Changing a minibinder against competence protein ComK

The target is competence protein ComK, shown here as this sequence, which may be one domain of it: MSKLKPVNSYYLSFNSYLIEPIQHGDKLYSRVYDKSGEVVVSRKPLYIIRKSCDLMGSRYNAAREVSKNFLGPDKHKLPIIIAYDYGVPLVFFPILSPTSPSNVWVGLHSIINIQQDMDQTKITLKDDREIILQVPQSSFNNQYVRATMLQKHASNQRLIIQNAILL

The starting binder has this sequence: HSSFFSEDELSSDDLVSFQLLINALKQALKSDDEESRELVLLIAEFLQFLLDNGMFEEFLNDFGREEFEKILEEYRKKKQ

Predicted starting complex, target first:
Amino acid sequence: MSKLKPVNSYYLSFNSYLIEPIQHGDKLYSRVYDKSGEVVVSRKPLYIIRKSCDLMGSRYNAAREVSKNFLGPDKHKLPIIIAYDYGVPLVFFPILSPTSPSNVWVGLHSIINIQQDMDQTKITLKDDREIILQVPQSSFNNQYVRATMLQKHASNQRLIIQNAILL
Amino acid sequence: HSSFFSEDELSSDDLVSFQLLINALKQALKSDDEESRELVLLIAEFLQFLLDNGMFEEFLNDFGREEFEKILEEYRKKKQ
């Protein structure tokens, strides 16, 4: 059976777990691991990130600047806040440079386990699917921690503002 | 006694995040390479941020304050 028919657009949500690149002829498509299953998108992973930011009224470049403000200006593998859903930030982070054709974007909310697999990383998603990522676990852990820091900084800042308004 | 998340609604995600951070720290402490040292410093900085902002006390009470303190103490010894 042919895999899924590619769609032309996809927008990230808390139902989106991971975006990996797939080669389709001379073009780079995306496979999105979604709570509903797998979705094939006829766009590069970074395109999906950028368009999801656009949909939520936050340009990708502005989201990068927010990340630099929390995490420091000299990072090139920045995790990104895509949107806020009822005050909860939706964070995706890259395992390589965002411009790398091998880069994978991972939803921070989607991970329940991280393990070493030989010299690579195996992650377990919320729905128990296991994905092998072709980066050392130390590198993946670094990105995971940075993404967690971003999420907590963003959540803390909103909580402070909310408490000041209410009290 | 502030809560940064509703404990009933977000506690399992926070517990998972804390477990993954502790595991990352334990793994980094087993190695002496530069990437591992950088990761230990990053995690220590993050945990200090959580403490400074009152976001950490609920995790300490629920998740293993003694285990966390032992790991940080080993880090401080290794850094010296």
């Amino acid at each position: 059976m042919s895999k899924l028919k590619p769609v032309n657009s996809y927008y990230l949500s808390f139902n989106s777990y991971l975006i990996e690149p797939i080669q389709h002829g001379d073009k780079l498509y995306s496979r999105v691991y979604d709570k509903s299953g797998e979705v094939v998108v006829s766009r590069k992973p970074l395109y999906i990130i950028r368009k999801s930011c656009d949909l939520m009224g936050s340009r990708y470049n502005a989201a990068r600047e927010v990340s630099k403000n929390f995490l420091g200006p000299d990072k090139h593998k920045l995790p990104i806040i895509i949107a806020y859903d009822y005050g909860v930030p939706l964070v995706f982070f890259p395992i390589l440079s965002p411009t790398s054709p091998s880069n994978v974007w991972v939803g921070l909310h989607s991970i329940i386990n991280i393990q070493q697999d030989m010299d690579q990383t195996k992650i377990t998603l919320k729905d128990d699917r296991e994905i092998i990522l072709q980066v050392p676990q130390s590198s993946f852990n670094n990105q995971y921690v940075r993404a967690t820091m971003l999420q907590k900084h963003a959540s803390n800042q909103r909580l402070i503002i909310q408490n000041a308004i209410l009290l | 006694h502030s809560s940064f998340f509703s404990e009933d609604e977000l506690s399992s995600d926070d517990l998972v995040s804390f477990q993954l951070l502790i595991n990352a720290l334990k793994q980094a402490l087993k190695s002496d390479d530069e990437e591992s040292r950088e990761l230990v410093l990053l995690i220590a900085e993050f945990l200090q941020f959580l403490l400074d902002n009152g976001m950490f006390e609920e995790f300490l009470n629920d998740f293993g304050r003694e285990e966390f303190e032992k790991i940080l103490e080993e880090y401080r010894k290794k850094k010296q």

Every structure and outcome that follows is a computational prediction, and none has been confirmed by experiment.

1. We begin with E38->A and L42->I in the binder's second helix, which together are predicted to weaken binding. Position 38 has no lasting contact with the target either way. L42 rests against the target's V145, R146 and M149, whereas isoleucine only grazes V145. Isoleucine branches closer to the backbone and may fit this patch less well, though the paired changes cannot be separated. We keep the starting design.

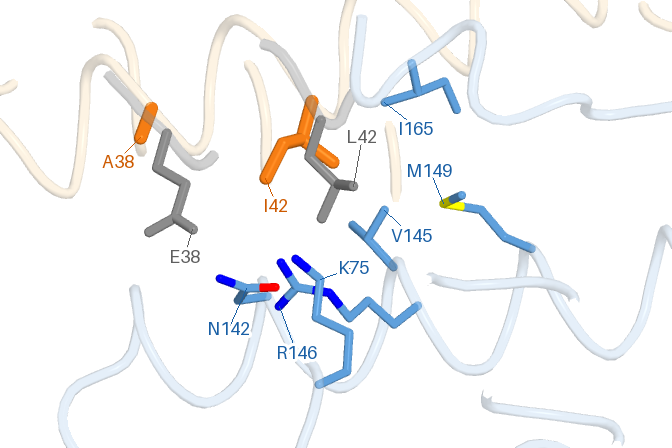
L42->I and E38->A near the target's V145, R146 and M149, with old side chains in gray, new ones in orange and target residues in blue. Here and below, any dashes link polar atoms that lie close in one sampled model; some don't hold up in repeat predictions, and the text doesn't count them.

2. Next comes L20->F, in the first helix, and it is predicted to weaken binding sharply. The leucine lies against a target strand, at I112, N113 and I114, and against the target's helical Y144. With phenylalanine the binder cannot be placed reliably, so we have no new contacts to read. The ring may simply suit this space poorly.

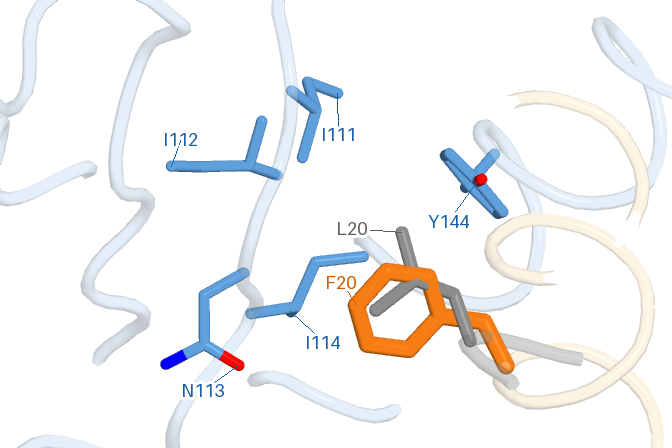
L20->F with the target's I112, N113, I114 and Y144.

3. F46->L, in the second helix, is predicted to strengthen binding. Leucine touches the same target residues as the ring did: T148, M149 and K152. Meanwhile, the binder's L21 gains contact with the target's Y144, and the binder's E45 with M149. A smaller hydrophobic side chain perhaps lets its neighbors settle closer. This variant becomes the best design so far.

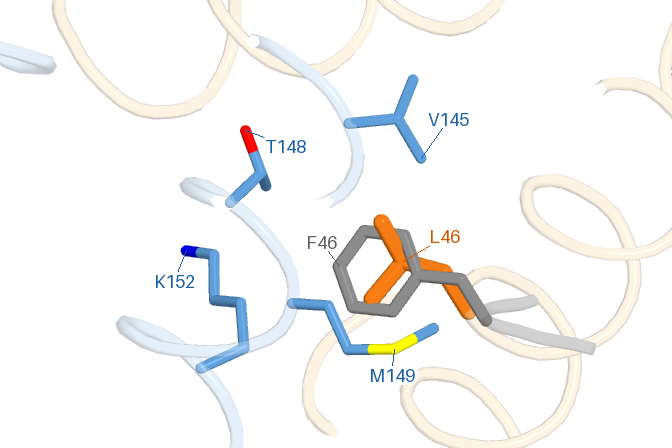
F46->L with the target's T148, M149 and K152.

4. Now take L39->V with F49->L, both in the second helix. The pair is predicted to be harmful. Valine still meets the target's N141 and N142 but no longer reaches V145. F49 lies along the target's K152, H153 and N156, while leucine only brushes H153. The binder's E38 gains a hydrogen bond to N142 and a salt bridge to R146, apparently too little to repay the lost packing. Neither change stays.

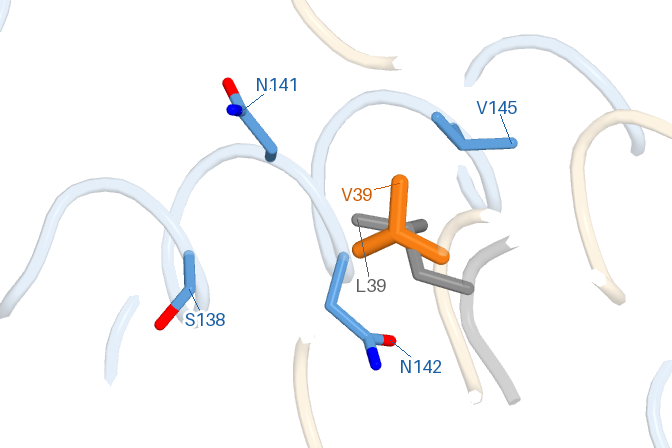
L39->V with the target's N141, N142 and V145.

5. L42->E is predicted to weaken binding greatly. Glutamate forms a salt bridge with the target's K75, but gives up leucine's hold on V145, R146 and M149, and the binder's E45 loses M149 as well. The likely lesson is that a new charge pair cannot replace a well-fitted hydrophobic side chain here.

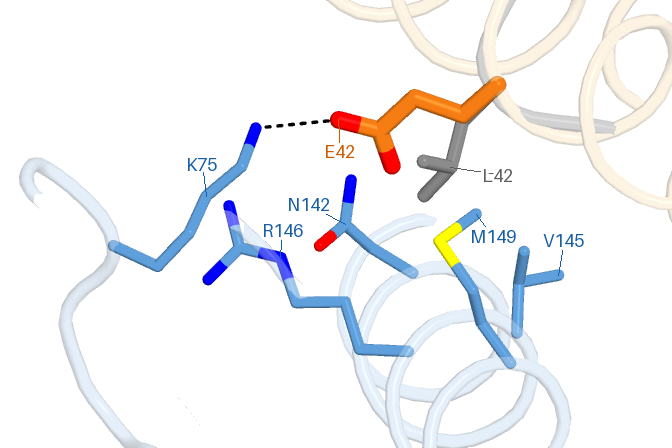
L42->E with the target's K75, V145, R146 and M149.

6. For E45->R, a turn further along that helix, the prediction is weaker binding. Arginine keeps the contact with the target's M149 and adds a hydrogen bond to the backbone of the target's F70. However, the binder's L21 comes away from T148, and its L46 from K152. Accommodating the long, positive side chain may disturb the packing around it. E45 remains.

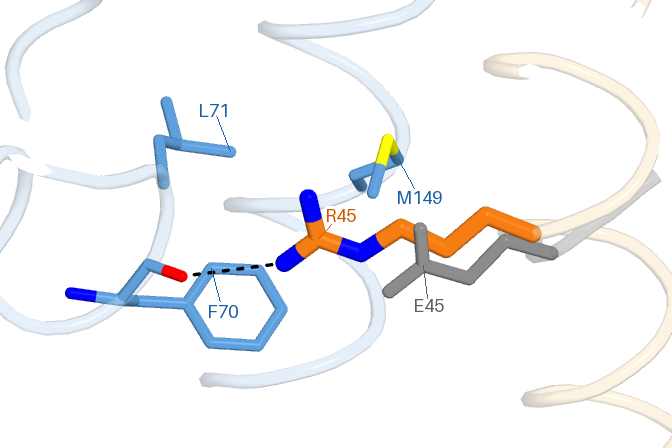
E45->R with the target's F70, L71 and M149.

7. Back in the first helix, S17->H and A24->L are together predicted to be helpful. Serine hydrogen-bonds to the target's Y144. Histidine keeps that bond, adds one to the backbone of the target's L108, and presses its ring against both residues. At position 24, alanine touches only the target's N141, while leucine also reaches Y144. The binder's L20, L21 and L39 lose I114, T148 and N142, respectively. Fuller enclosure of the tyrosine plausibly outweighs those losses, although neither change can take the credit alone. Both join F46->L in the best design so far.

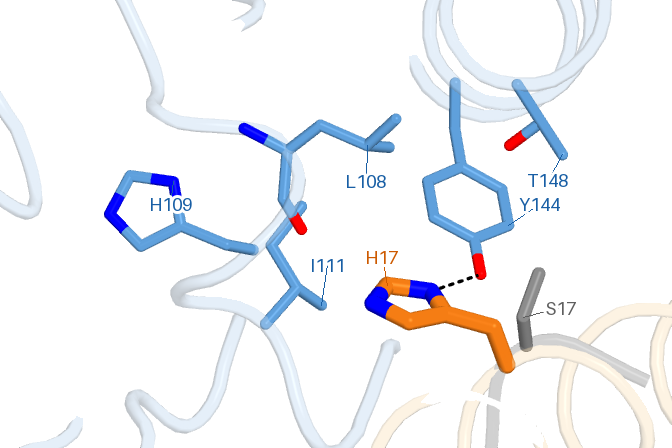
S17->H with the target's L108, H109 and Y144.

8. E35->H and N53->P, at opposite ends of the second helix, are predicted to be very harmful. Glutamate hydrogen-bonds to the target's S138, which histidine scarcely reaches. Asparagine hydrogen-bonds to the target's N156, whereas proline makes no stable contact and also tends to disrupt helices. Despite some gains elsewhere, the binder's L42 loses V145 and M149, and its H17 loses the bond to L108. The disturbance thus seems to spread well beyond the changed sites, and we drop both changes.

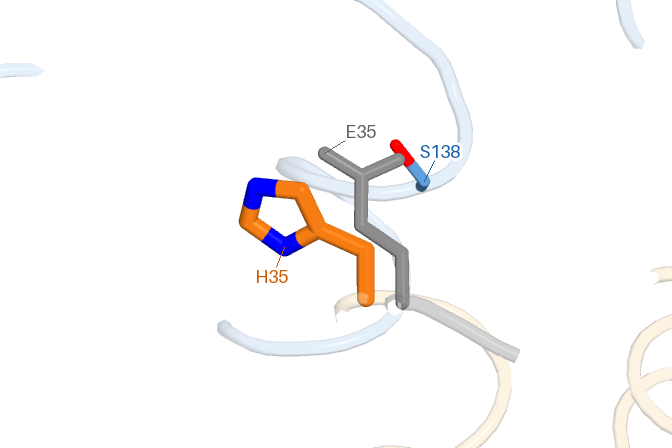
E35->H with the target's S138.

9. With D14->Y and V16->I in the first helix, binding is predicted to weaken substantially. Aspartate forms a salt bridge with the target's K152, while the uncharged tyrosine only skims Q151 and K152. Isoleucine rests on the target's I112 just as valine does. The missing salt bridge is the likelier cause, but this variant does not isolate it.

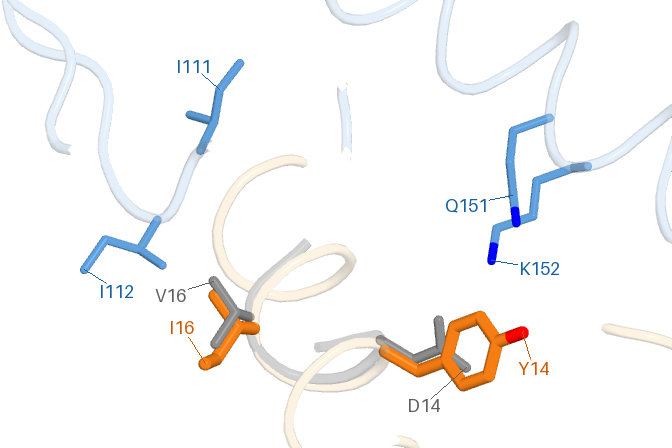
V16->I and D14->Y with the target's I112, Q151 and K152.

10. The variant combining E7->A, early in the first helix, with L46->Y is predicted to weaken binding by a wide margin. Position 7 stays clear of the target before and after. Leucine at 46 now touches the target's T148 and M149, and tyrosine touches these plus K152, so the contacts alone do not explain the result. Still, leucine has already outperformed phenylalanine here, which suggests that a bulky ring fits less comfortably.

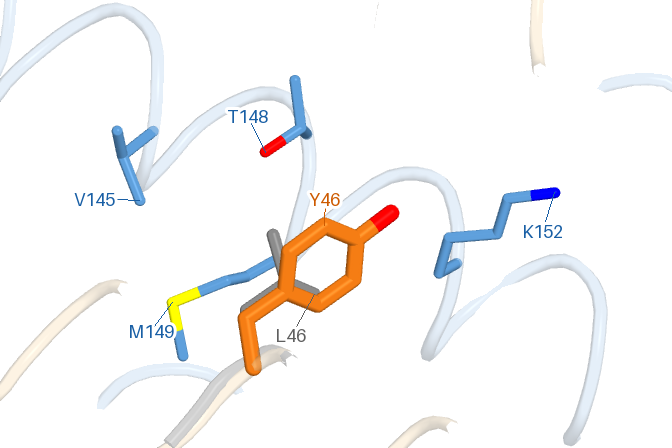
L46->Y with the target's T148, M149 and K152.

11. L20->D, paired with the reversal L46->F, is predicted to be severely harmful. The leucines cover the target's I112, N113 and Y144 on one side and T148 and M149 on the other, and without them no dependable arrangement of the complex emerges. Phenylalanine was already the poorer choice at 46, and aspartate probably adds the cost of putting a charge against a largely hydrophobic surface.

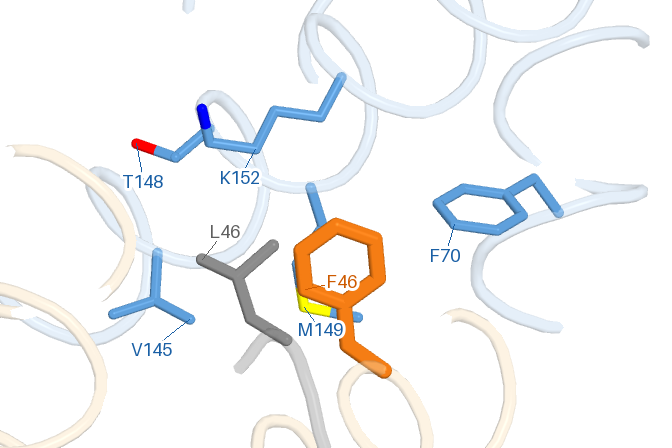
L46->F with the target's T148, M149 and K152.

12. A large weakening of binding is predicted for E7->I with L42->A. Again, position 7 makes no persistent contact. Alanine at 42 retains only a faint touch on the target's V145, giving up R146 and M149, and the binder's E45 also slips off M149. As with isoleucine and glutamate, this patch appears to be left poorly covered.

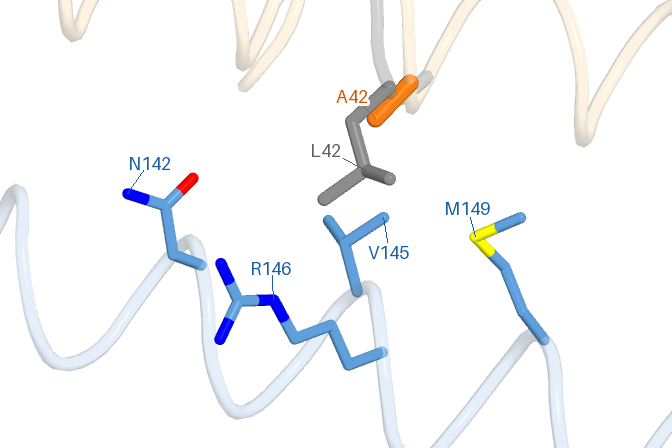
L42->A with the target's V145, R146 and M149.

13. We return to L20->F, this time in the design carrying H17, L24 and L46, and it is predicted to weaken binding markedly. Now we can see the ring: it keeps the target's Y144 and meets I114, but leaves I112 and N113. The binder's V16 loses I112 too, and H17 loses both its packing and its hydrogen bond with L108. The larger side chain seems to push this part of the first helix out of place.

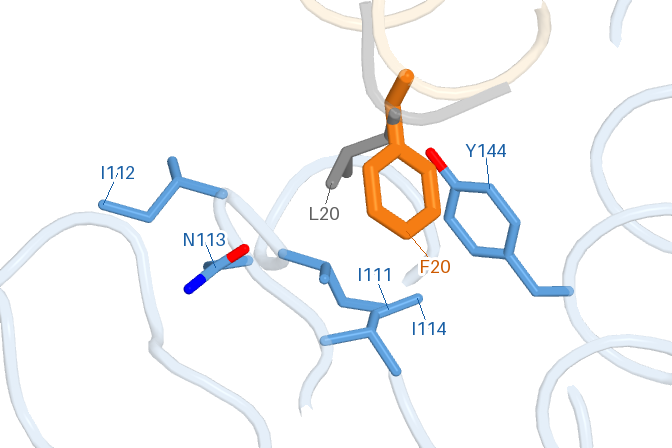
L20->F with the target's I112, I114 and Y144.

14. L42->Y together with L46->R is predicted to do great harm. These leucines sit a helical turn apart and jointly cover the target's V145, R146, T148 and M149. The variant yields no trustworthy placement, so we can only infer that a large ring and a charge make poor substitutes on this surface.

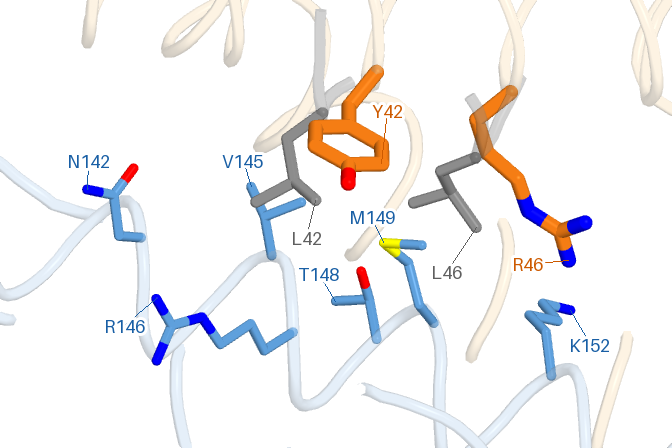
L42->Y and L46->R with the target's V145, R146, T148 and M149.

15. N53->S is predicted to be harmless, leaving binding about the same. Asparagine lies against the target's N156 and hydrogen-bonds to it, while the shorter serine hardly reaches it. That bond therefore seems to contribute little, and its loss is unlikely by itself to explain variant 8. With nothing gained, we keep N53.

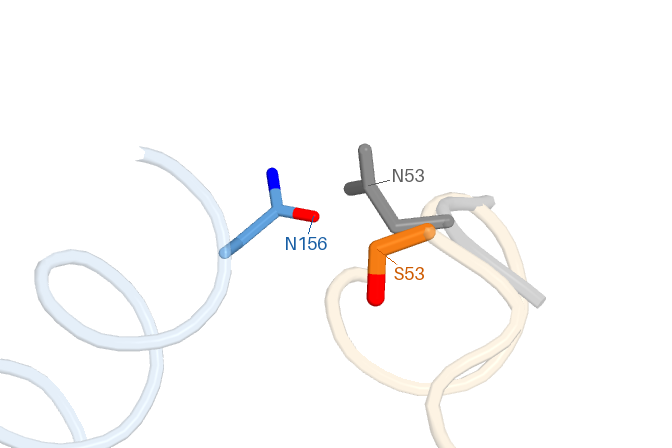
N53->S with the target's N156.

16. S6->R and S31->K, both in binder loops, are predicted to strengthen binding. Neither position holds a contact with the target before or after, so the contacts offer no explanation. The added positive charges might act indirectly on this acidic binder, but that is speculation. Both changes enter the best design so far.

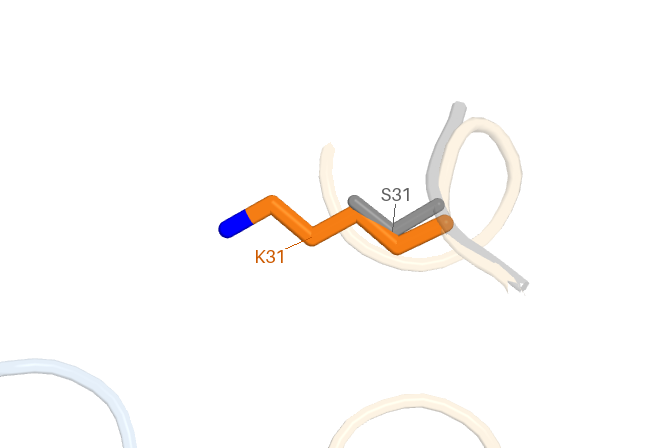
S31->K, with no target residue close enough to be drawn.

17. L20->I with F49->K is predicted to weaken binding strongly. Isoleucine keeps the target's I112 and Y144 and trades N113 for I114. Lysine abandons the ring's place along the target's K152, H153 and N156, and only glances against F70. The whole binder shifts, parting its E45 from M149, L46 from T148 and N53 from its hydrogen bond with N156. The ring may help seat the second helix, and a positive charge is an awkward neighbor for K152, though isoleucine could share the blame.

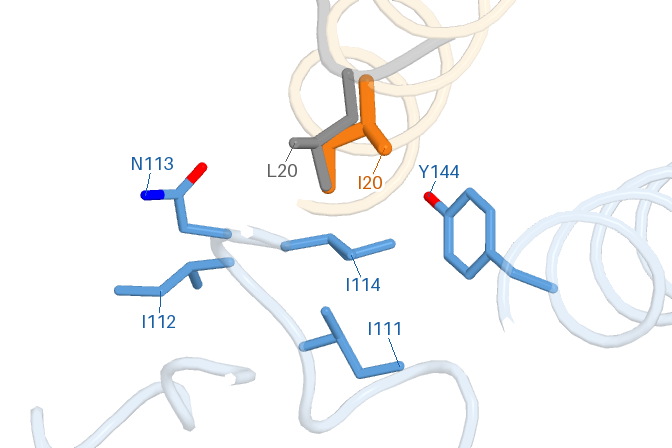
L20->I with the target's I112, N113, I114 and Y144.

18. The pair V16->M and E35->Y is predicted to be highly harmful. Methionine, like valine, touches the target's I112. Tyrosine still leans on the target's S138 but lacks glutamate's hydrogen bond. Histidine lost that bond too, so it may matter, although both replacements came with another change.

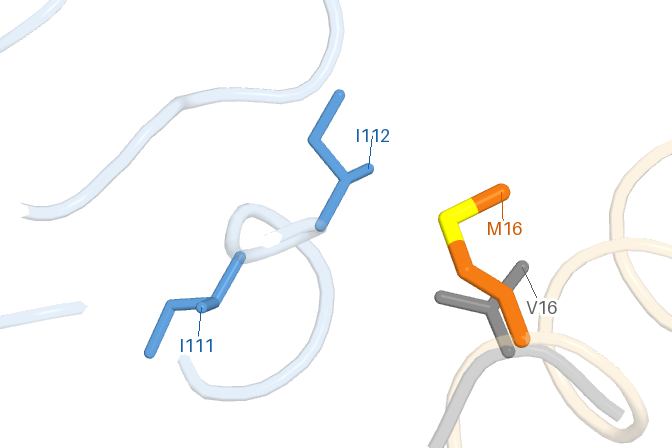
V16->M with the target's I111 and I112.

The best design overall is variant 16, carrying S6->R, S17->H, A24->L, S31->K and F46->L. It is predicted to bind far more strongly than the starting design, and its interface is modelled with confidence. Its sequence is: HSSFFREDELSSDDLVHFQLLINLLKQALKKDDEESRELVLLIAELLQFLLDNGMFEEFLNDFGREEFEKILEEYRKKKQ

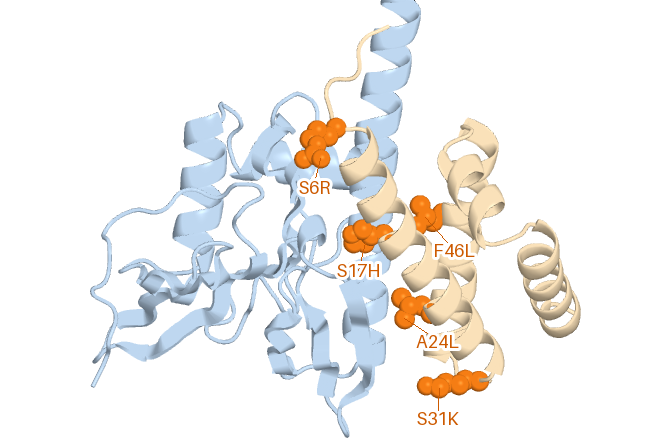
The final complex, with the target in pale blue, the binder in pale orange and side chains that differ from the start as orange spheres.

So what does ComK want from a binder? The predictions favor a core of leucines: binder position 20 against the target's I112, N113 and Y144, position 42 over V145, R146 and M149, and position 46 over T148 and M149. Shape appears to count as well as hydrophobicity, since phenylalanine does worse than leucine at both 20 and 46.

Around that core, the predictions favor the binder's H17 and L24 as a pair enclosing the target's Y144, with the histidine also bonding to the backbone of L108. On evidence from paired changes only, they favor keeping the binder's V16 and L39, its aromatic F49 along K152, H153 and N156, its acidic D14 beside K152, and its E35 bonded to S138. Position 53 tolerates serine, and the loop pair R6 and K31 helps for reasons that remain unclear.

They argue against rings, charges or much smaller side chains in place of the core leucines, against arginine at 45, and probably against proline at 53. Above all, they discourage trading close hydrophobic packing for a new salt bridge or hydrogen bond.